User: The target is an archaeal winged helix-turn-helix domain-containing protein.

Target sequence: MTEELVGYISGNRKREQIIQALSNGALEMSKIAKMARMPKRLAIKLLEDLERKELVKADGETYSLTETGIEIENRIRGM

Starting minibinder sequence: MTEQEYALRLMRELFEDKEVQHTETFEAEGYNAYAFRMVDLDDGDSYYEVGIVVDGEIYFVAADKVTPAKRAELFNAALAAAEEAQQ

The predicted pose of the binder on its target:
Amino acid sequence: MTEELVGYISGNRKREQIIQALSNGALEMSKIAKMARMPKRLAIKLLEDLERKELVKADGETYSLTETGIEIENRIRGM
Amino acid sequence: MTEQEYALRLMRELFEDKEVQHTETFEAEGYNAYAFRMVDLDDGDSYYEVGIVVDGEIYFVAADKVTPAKRAELFNAALAAAEEAQQ
């Protein structure tokens, strides 16, 4: 499970960029897209995908890493 | 319209919050790779994107600068983005 999620994130640079942008706390969609240097529509799609994997959660207009998302980010950063 | 003009249009449509200007074109592995200077309209932060057009879609990678020494790296990253989108 964890190894599969590491592969899921590390195998896609755009997913990894979103995870990294959220590593320091919750951000609004527009800020995530700006920090990850990607179009808003792409960021929206990727955040939905990450939410389905329970790596990211939405709270109002902000997104943050779940506990699983934090674990995965730590694993990738240690690589 | 040329592929360069088309690529620029696509980048401007995708990155509505930025000023986008084509800066150079280089060839890699049968593709034209297009570099764009990106300037954030809110705070003036600037960087570059390198993009390629594949089947009418543009795929791109961000870079702090585009130099001849980095062309292969940036092209390969843009190509990887195209491949990842098909997964």

Model: All structures and binding changes here are computed predictions, not measurements.

User: What does the binder replacement D40S do?

Model: D40, on the second strand, forms a salt bridge with target K34. The mutant ranks worse than the starting design, which remains the reference. It has no reliable predicted pose, so the lost charge pairing is only a plausible cause.

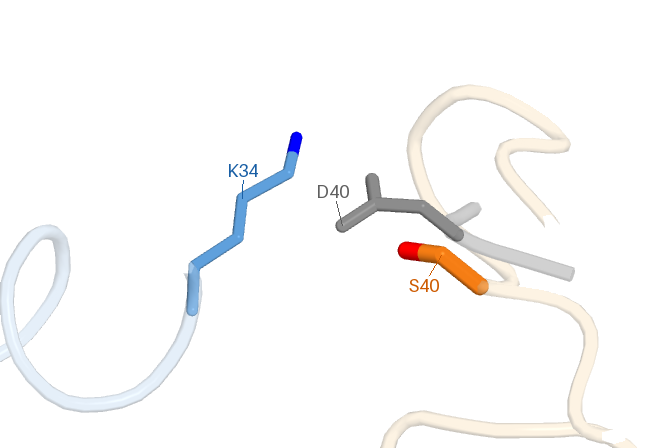
D40S is shown beside target K34, with the old side chain gray, the new one orange and the target blue. Throughout, dashed lines are the polar contacts of just the one model drawn; the text counts only contacts that most of the models share.

User: What about L14F, Y47A and E49N together?

Model: Binder L14, in the first helix, rests against target P39. On the third strand, Y47 lies against target R37, which E49 only grazes. This mutant is predicted to bind far worse, and its placement is uncertain. Crowding at target P39 or lost aromatic packing could contribute, but the effects cannot be separated.

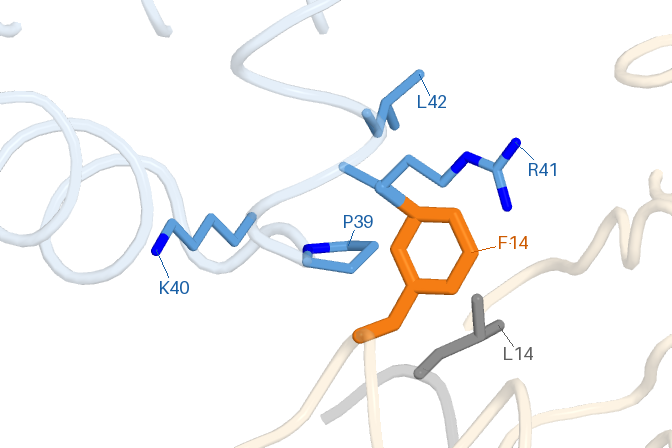
L14F is shown with target P39, K40, R41 and L42.

User: And E49Q alone?

Model: E49 sits at the fringe of target R37. With glutamine, the modelled interaction gets much stronger, and this mutant becomes the reference. Q49 hydrogen bonds to the backbone of target R37, although binder D45 loses its salt bridge to that arginine. An amide can donate a hydrogen bond to a backbone carbonyl, whereas a carboxylate cannot, which probably explains the gain.

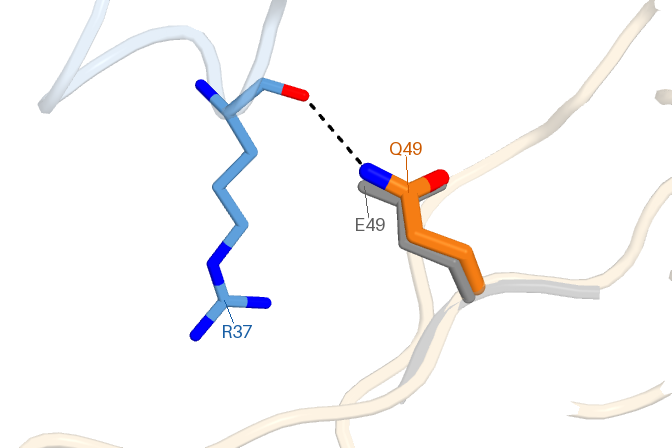
E49Q is shown next to target R37.

User: How does Y47F compare?

Model: The ring of binder Y47 leans on target R37. The mutant ranks about the same, so the reference keeps tyrosine. Phenylalanine preserves the packing, suggesting that the hydroxyl adds little.

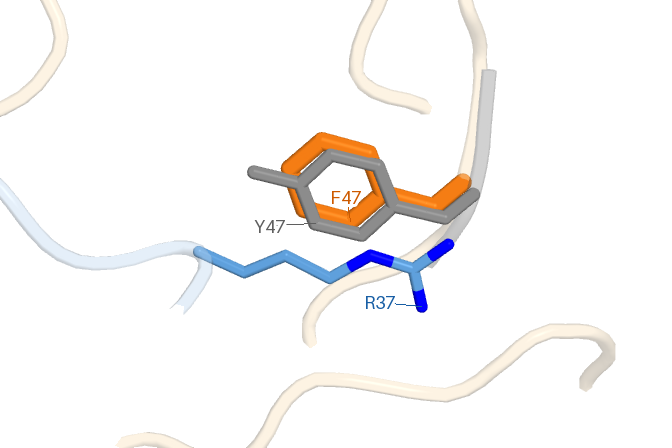
Y47F appears alongside target R37.

User: What happens with E13D, D43Y and E84N?

Model: Binder E13, in the first helix, has no steady partner, and loop residue D43 pairs with target K34. E84, in the second helix, touches target N12 and hydrogen bonds to the backbone of target R13. The mutant is inferior by the score.

D13 skims target R41, Y43 rests on target K34, and N84 still touches target N12 but bonds to the backbone of target G11. Target K34 gains salt bridges with binder D17 and D42, while the like charge of binder K18 comes close. The new pairings may not repay what is lost, though no single replacement can be blamed.

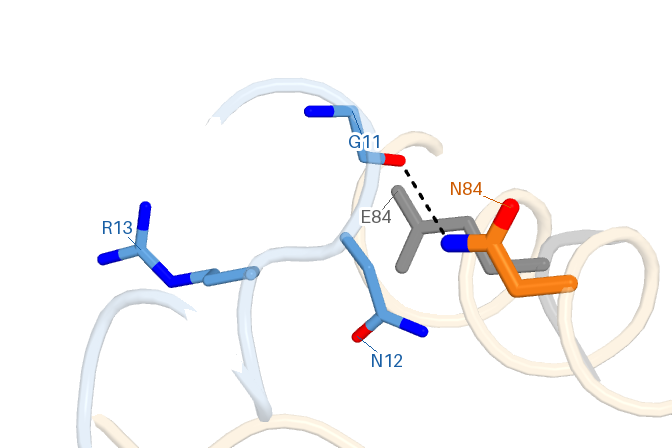
E84N is shown with target G11, N12 and R13.

User: How about L14I, D40Q and A62E?

Model: Binder L14 contacts target P39, D40 pairs with target K34, and A62, on the fourth strand, sits against target R37. The modelled interaction gets weaker.

I14 and Q40 touch the same partners, but Q40 has no salt bridge. E62 forms one with target R37 and hydrogen bonds to target Q17 and, through backbone, target R13. Binder D42 pairs with target K34, and binder V61 and E73 engage target R13, while E84 loses its bond there. These added contacts do not explain the decline.

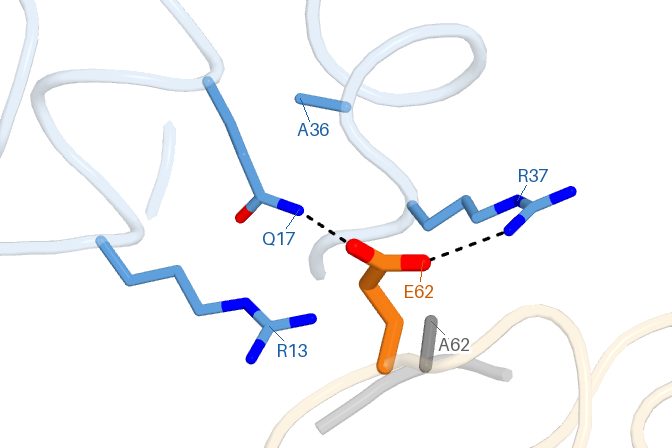
A62E is shown among target R13, Q17, A36 and R37.

User: What do F15Y, F60L and D64S do together?

Model: Binder loop residue F15 nestles against target M38 and P39. F60, on the fourth strand, also touches P39 and makes a backbone hydrogen bond to target K14, while loop residue D64 pairs with target R37. The mutant ranks far worse, and no dependable pose emerges. Altering aromatic packing while removing a salt bridge may leave too little to position the binder.

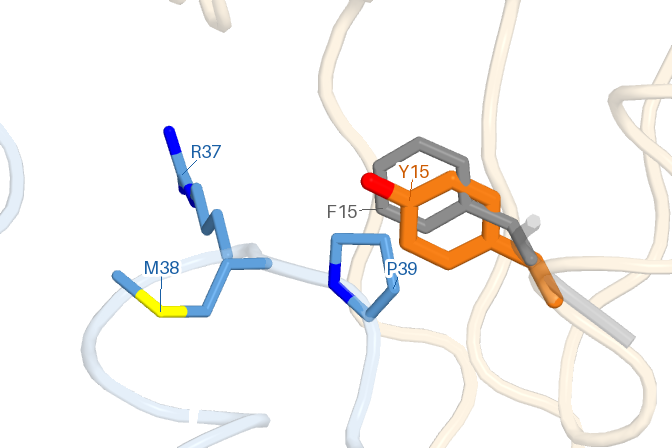
F15Y is shown with target R37, M38 and P39.

User: And T2S, N32T and Q49E?

Model: Binder T2, in a loop, and N32, on the second strand, make no lasting target contact, whereas Q49 bonds to the backbone of target R37. This mutant is expected to be a much weaker binder. S2 and T32 stay off the interface, and E49 only brushes R37, whose salt bridge with binder D45 returns. Since this reverses the earlier gain, the lost amide hydrogen bond is the likeliest cause.

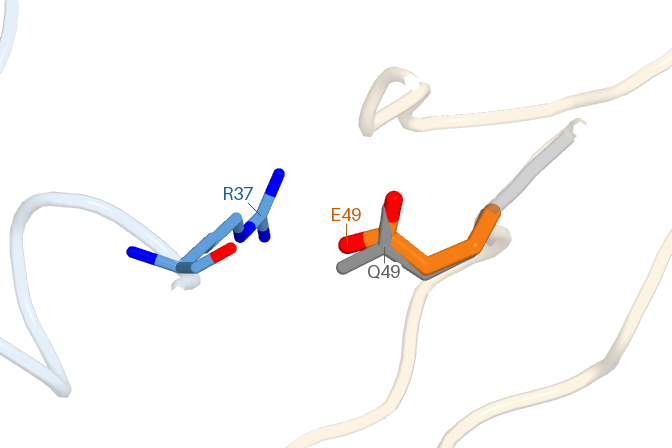
Q49E appears beside target R37.

User: What does A77I do?

Model: Binder A77, in the second helix, scarcely reaches target R13. The mutant is predicted to bind worse. Isoleucine does pack against R13, but binder E84 loses its hydrogen bond to that residue's backbone. The extra packing alone apparently does not cover the loss.

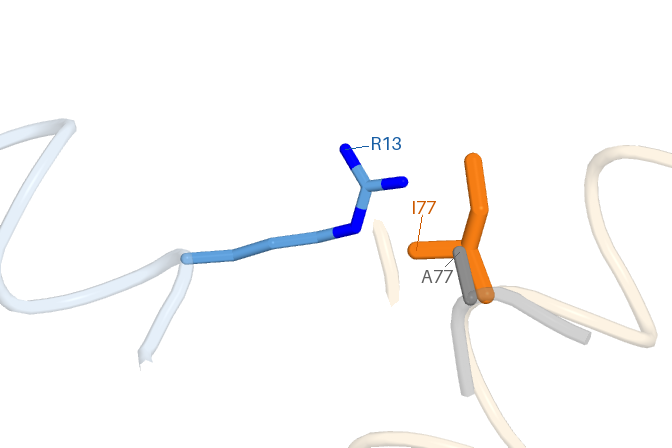
A77I is shown with target R13.

User: How does E84W fare?

Model: Binder E84 touches target N12 and bonds to the backbone of target R13. With tryptophan, the design ranks worse. W84 spreads across target G11, N12 and R13, and its hydrogen bond moves to the G11 backbone. Broader packing seems a poor substitute for an acid beside this positively charged stretch of the target.

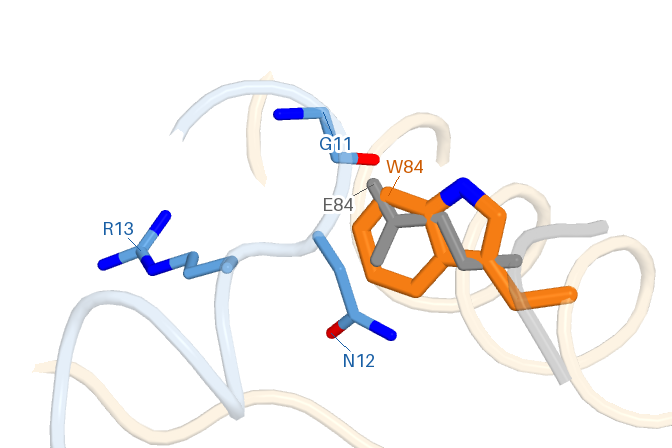
E84W is shown against target G11, N12 and R13.

User: What about L14A, D43P and E84K?

Model: In the reference, L14 meets target P39, D43 pairs with target K34, and E84 contacts target N12 and R13. By the score, the mutant is far inferior. A14 still touches P39, P43 touches K34 without a salt bridge, and K84 bonds only to the backbone of target G11. Binder D42 gains a backbone hydrogen bond to target K34, and D45 pairs again with target R37. Removing acids and adding lysine probably suits this basic surface badly, though the smaller A14 may also matter.

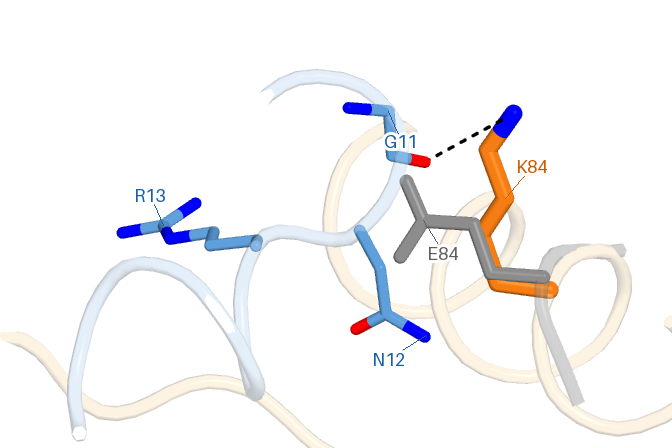
E84K appears with target G11, N12 and R13.

User: And L14P, F15Y and E84D?

Model: Binder L14 and F15 together cover target M38 and P39, while E84 reaches target N12 and R13. The modelled interaction gets much weaker, with no trustworthy pose to inspect. Proline may distort the first helix, tyrosine adds a polar group, and aspartate has a shorter reach, so any of them could contribute.

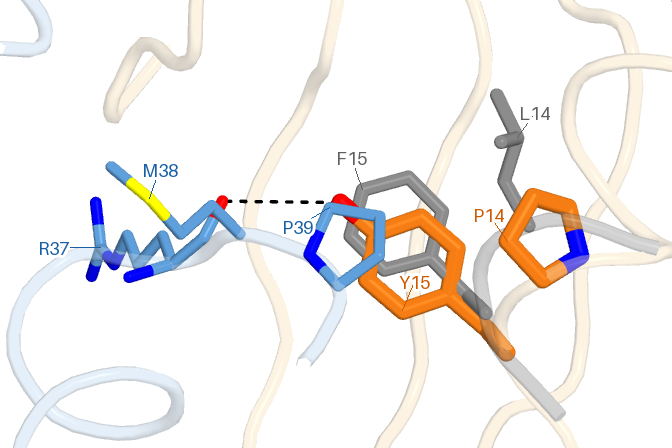
F15Y and L14P are shown near target R37, M38 and P39.

User: What does F15Y do by itself?

Model: Binder F15 lays its ring against target M38 and P39. The mutant is predicted to bind far worse. Y15 retains that packing and adds a hydrogen bond to the backbone of target R37, so the contacts do not explain the drop. Burying the hydroxyl may cost more than the bond returns. This replacement could account for much of the decline in the earlier mutants carrying it.

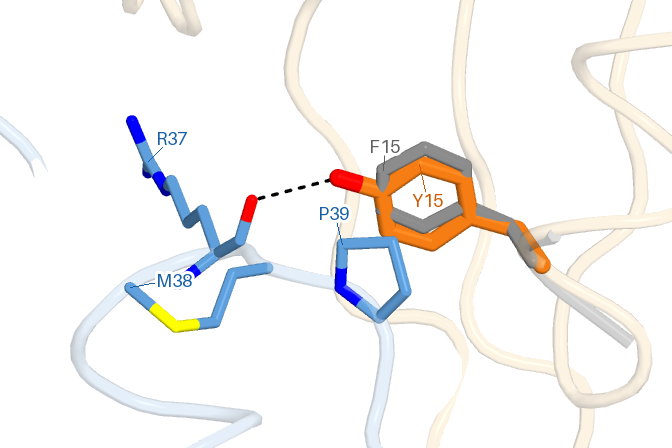
F15Y appears beside target R37, M38 and P39.

User: How about E84R?

Model: Binder E84 lies against target N12 and bonds to the backbone of target R13. This mutant ranks far worse. R84 still touches N12, but bonds to the backbone of target G11 instead. Neutral tryptophan makes a similar shift at less cost, which suggests added repulsion from target R13, K14 and R15.

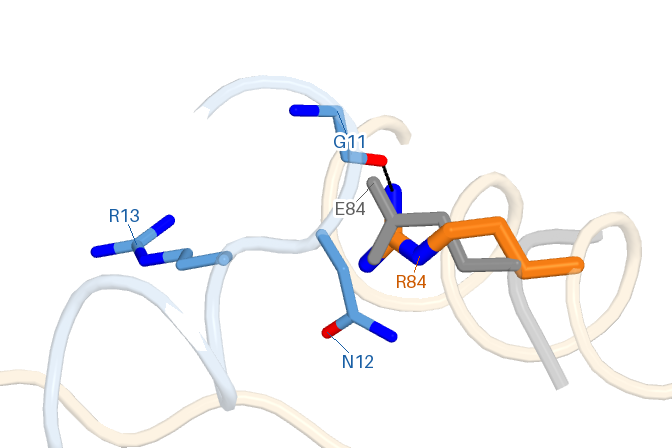
E84R is shown with target G11, N12 and R13.

User: What happens with D55G, A77I and A81E?

Model: Neither binder D55, in a loop, nor A81, in the second helix, has a steady target contact, and A77 just brushes target R13. The mutant is superior by the score, so all three replacements join E49Q in the reference.

G55 stays off the interface, I77 rests on target R13, and E81 packs and forms a salt bridge with target K14. Binder E84 exchanges its old contacts for a hydrogen bond to target N12 and a salt bridge with target R15. Because A77I alone ranks worse, A81E and the repositioned E84 plausibly supply the gain, although D55G cannot be excluded.

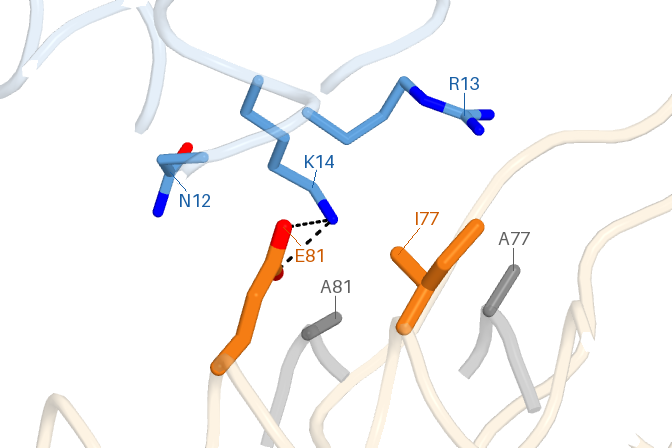
A81E and A77I are shown with target N12, R13 and K14.

User: And E81L?

Model: Binder E81 lies along target K14 and pairs with its charge. The mutant is expected to be a stronger binder and becomes the reference. L81 gives up the salt bridge but packs against both target N12 and K14. Lysine has a long nonpolar stem, and covering it may be worth more here than pairing with its tip.

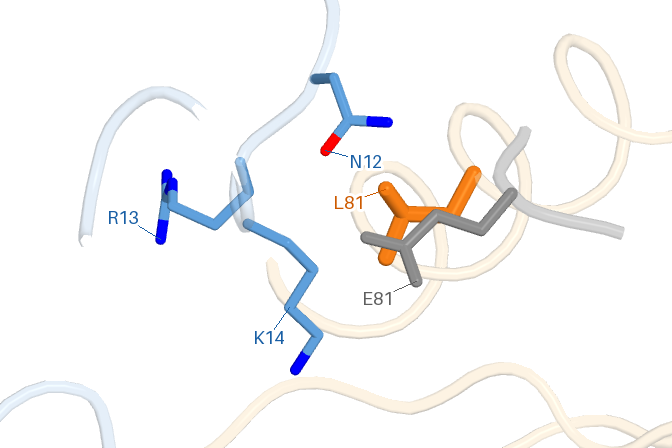
E81L appears among target N12, R13 and K14.

User: What does N32T do alone?

Model: Binder N32 has no regular partner on the target. Predicted binding is essentially unchanged, and the reference stays. T32 also makes no steady contact, which supports Q49E as the cause of the earlier loss when they change together.

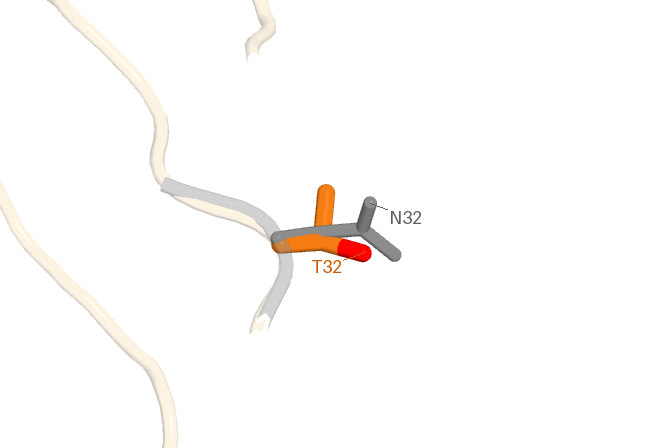
N32T is shown with no target residue close enough to draw.

User: How does E13K compare?

Model: Binder E13 makes no persistent target contact. The mutant ranks about level with the reference and is not carried forward. K13 finds no partner either, so charge reversal seems to matter little away from the interface.

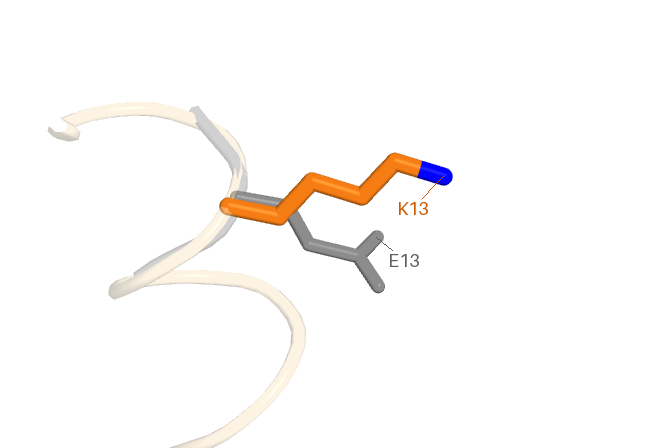
E13K is shown without target residues, as none is near enough.

User: Which design is best overall, and what does this target want from a binder?

Model: The best design carries E49Q, D55G, A77I and A81L relative to the start. It is predicted to bind far better than the starting design, with a confidently modelled interface.

Final sequence: MTEQEYALRLMRELFEDKEVQHTETFEAEGYNAYAFRMVDLDDGDSYYQVGIVVGGEIYFVAADKVTPAKRAELFNIALALAEEAQQ

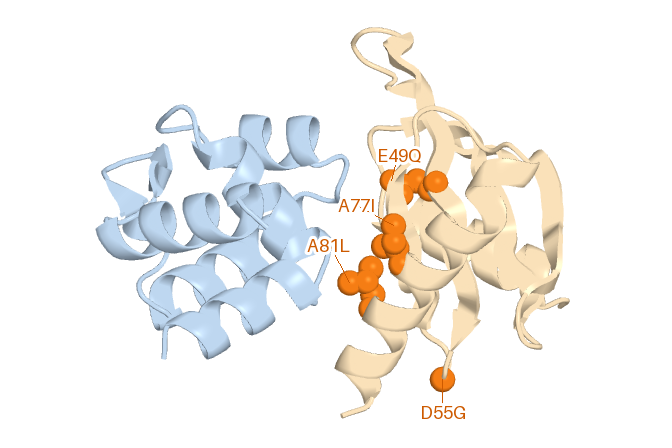
The whole final complex shows the target in pale blue and the binder in pale orange, with side chains that differ from the start as orange spheres.

The predictions favor nonpolar packing surrounded by acids. Binder L14, F15 and F60 cover the target's M38 and P39 patch, with F60 also packing and making a backbone hydrogen bond at target K14. Around target R37, they favor glutamine at binder position 49 for its bond to the backbone, and accept tyrosine or phenylalanine at 47. Binder D40 and D43 pair with target K34, while small A62 and acidic D64 meet target R37. The preferences at 14, 43, 60, 62 and 64 are less certain, since those positions change only in combinations.

On the binder's second helix, the predictions favor leucine at 81 against target N12 and K14, and glutamate at 84 beside target N12 and R15. I77 covers target R13, but is unfavorable when introduced alone.

They disfavor tyrosine at binder position 15, serine at 40, glutamate at 49, and tryptophan or especially a positive charge at 84. Extra contacts often accompany weaker predicted binding, so what seems to count is how well each side chain's chemistry fits the surface it meets.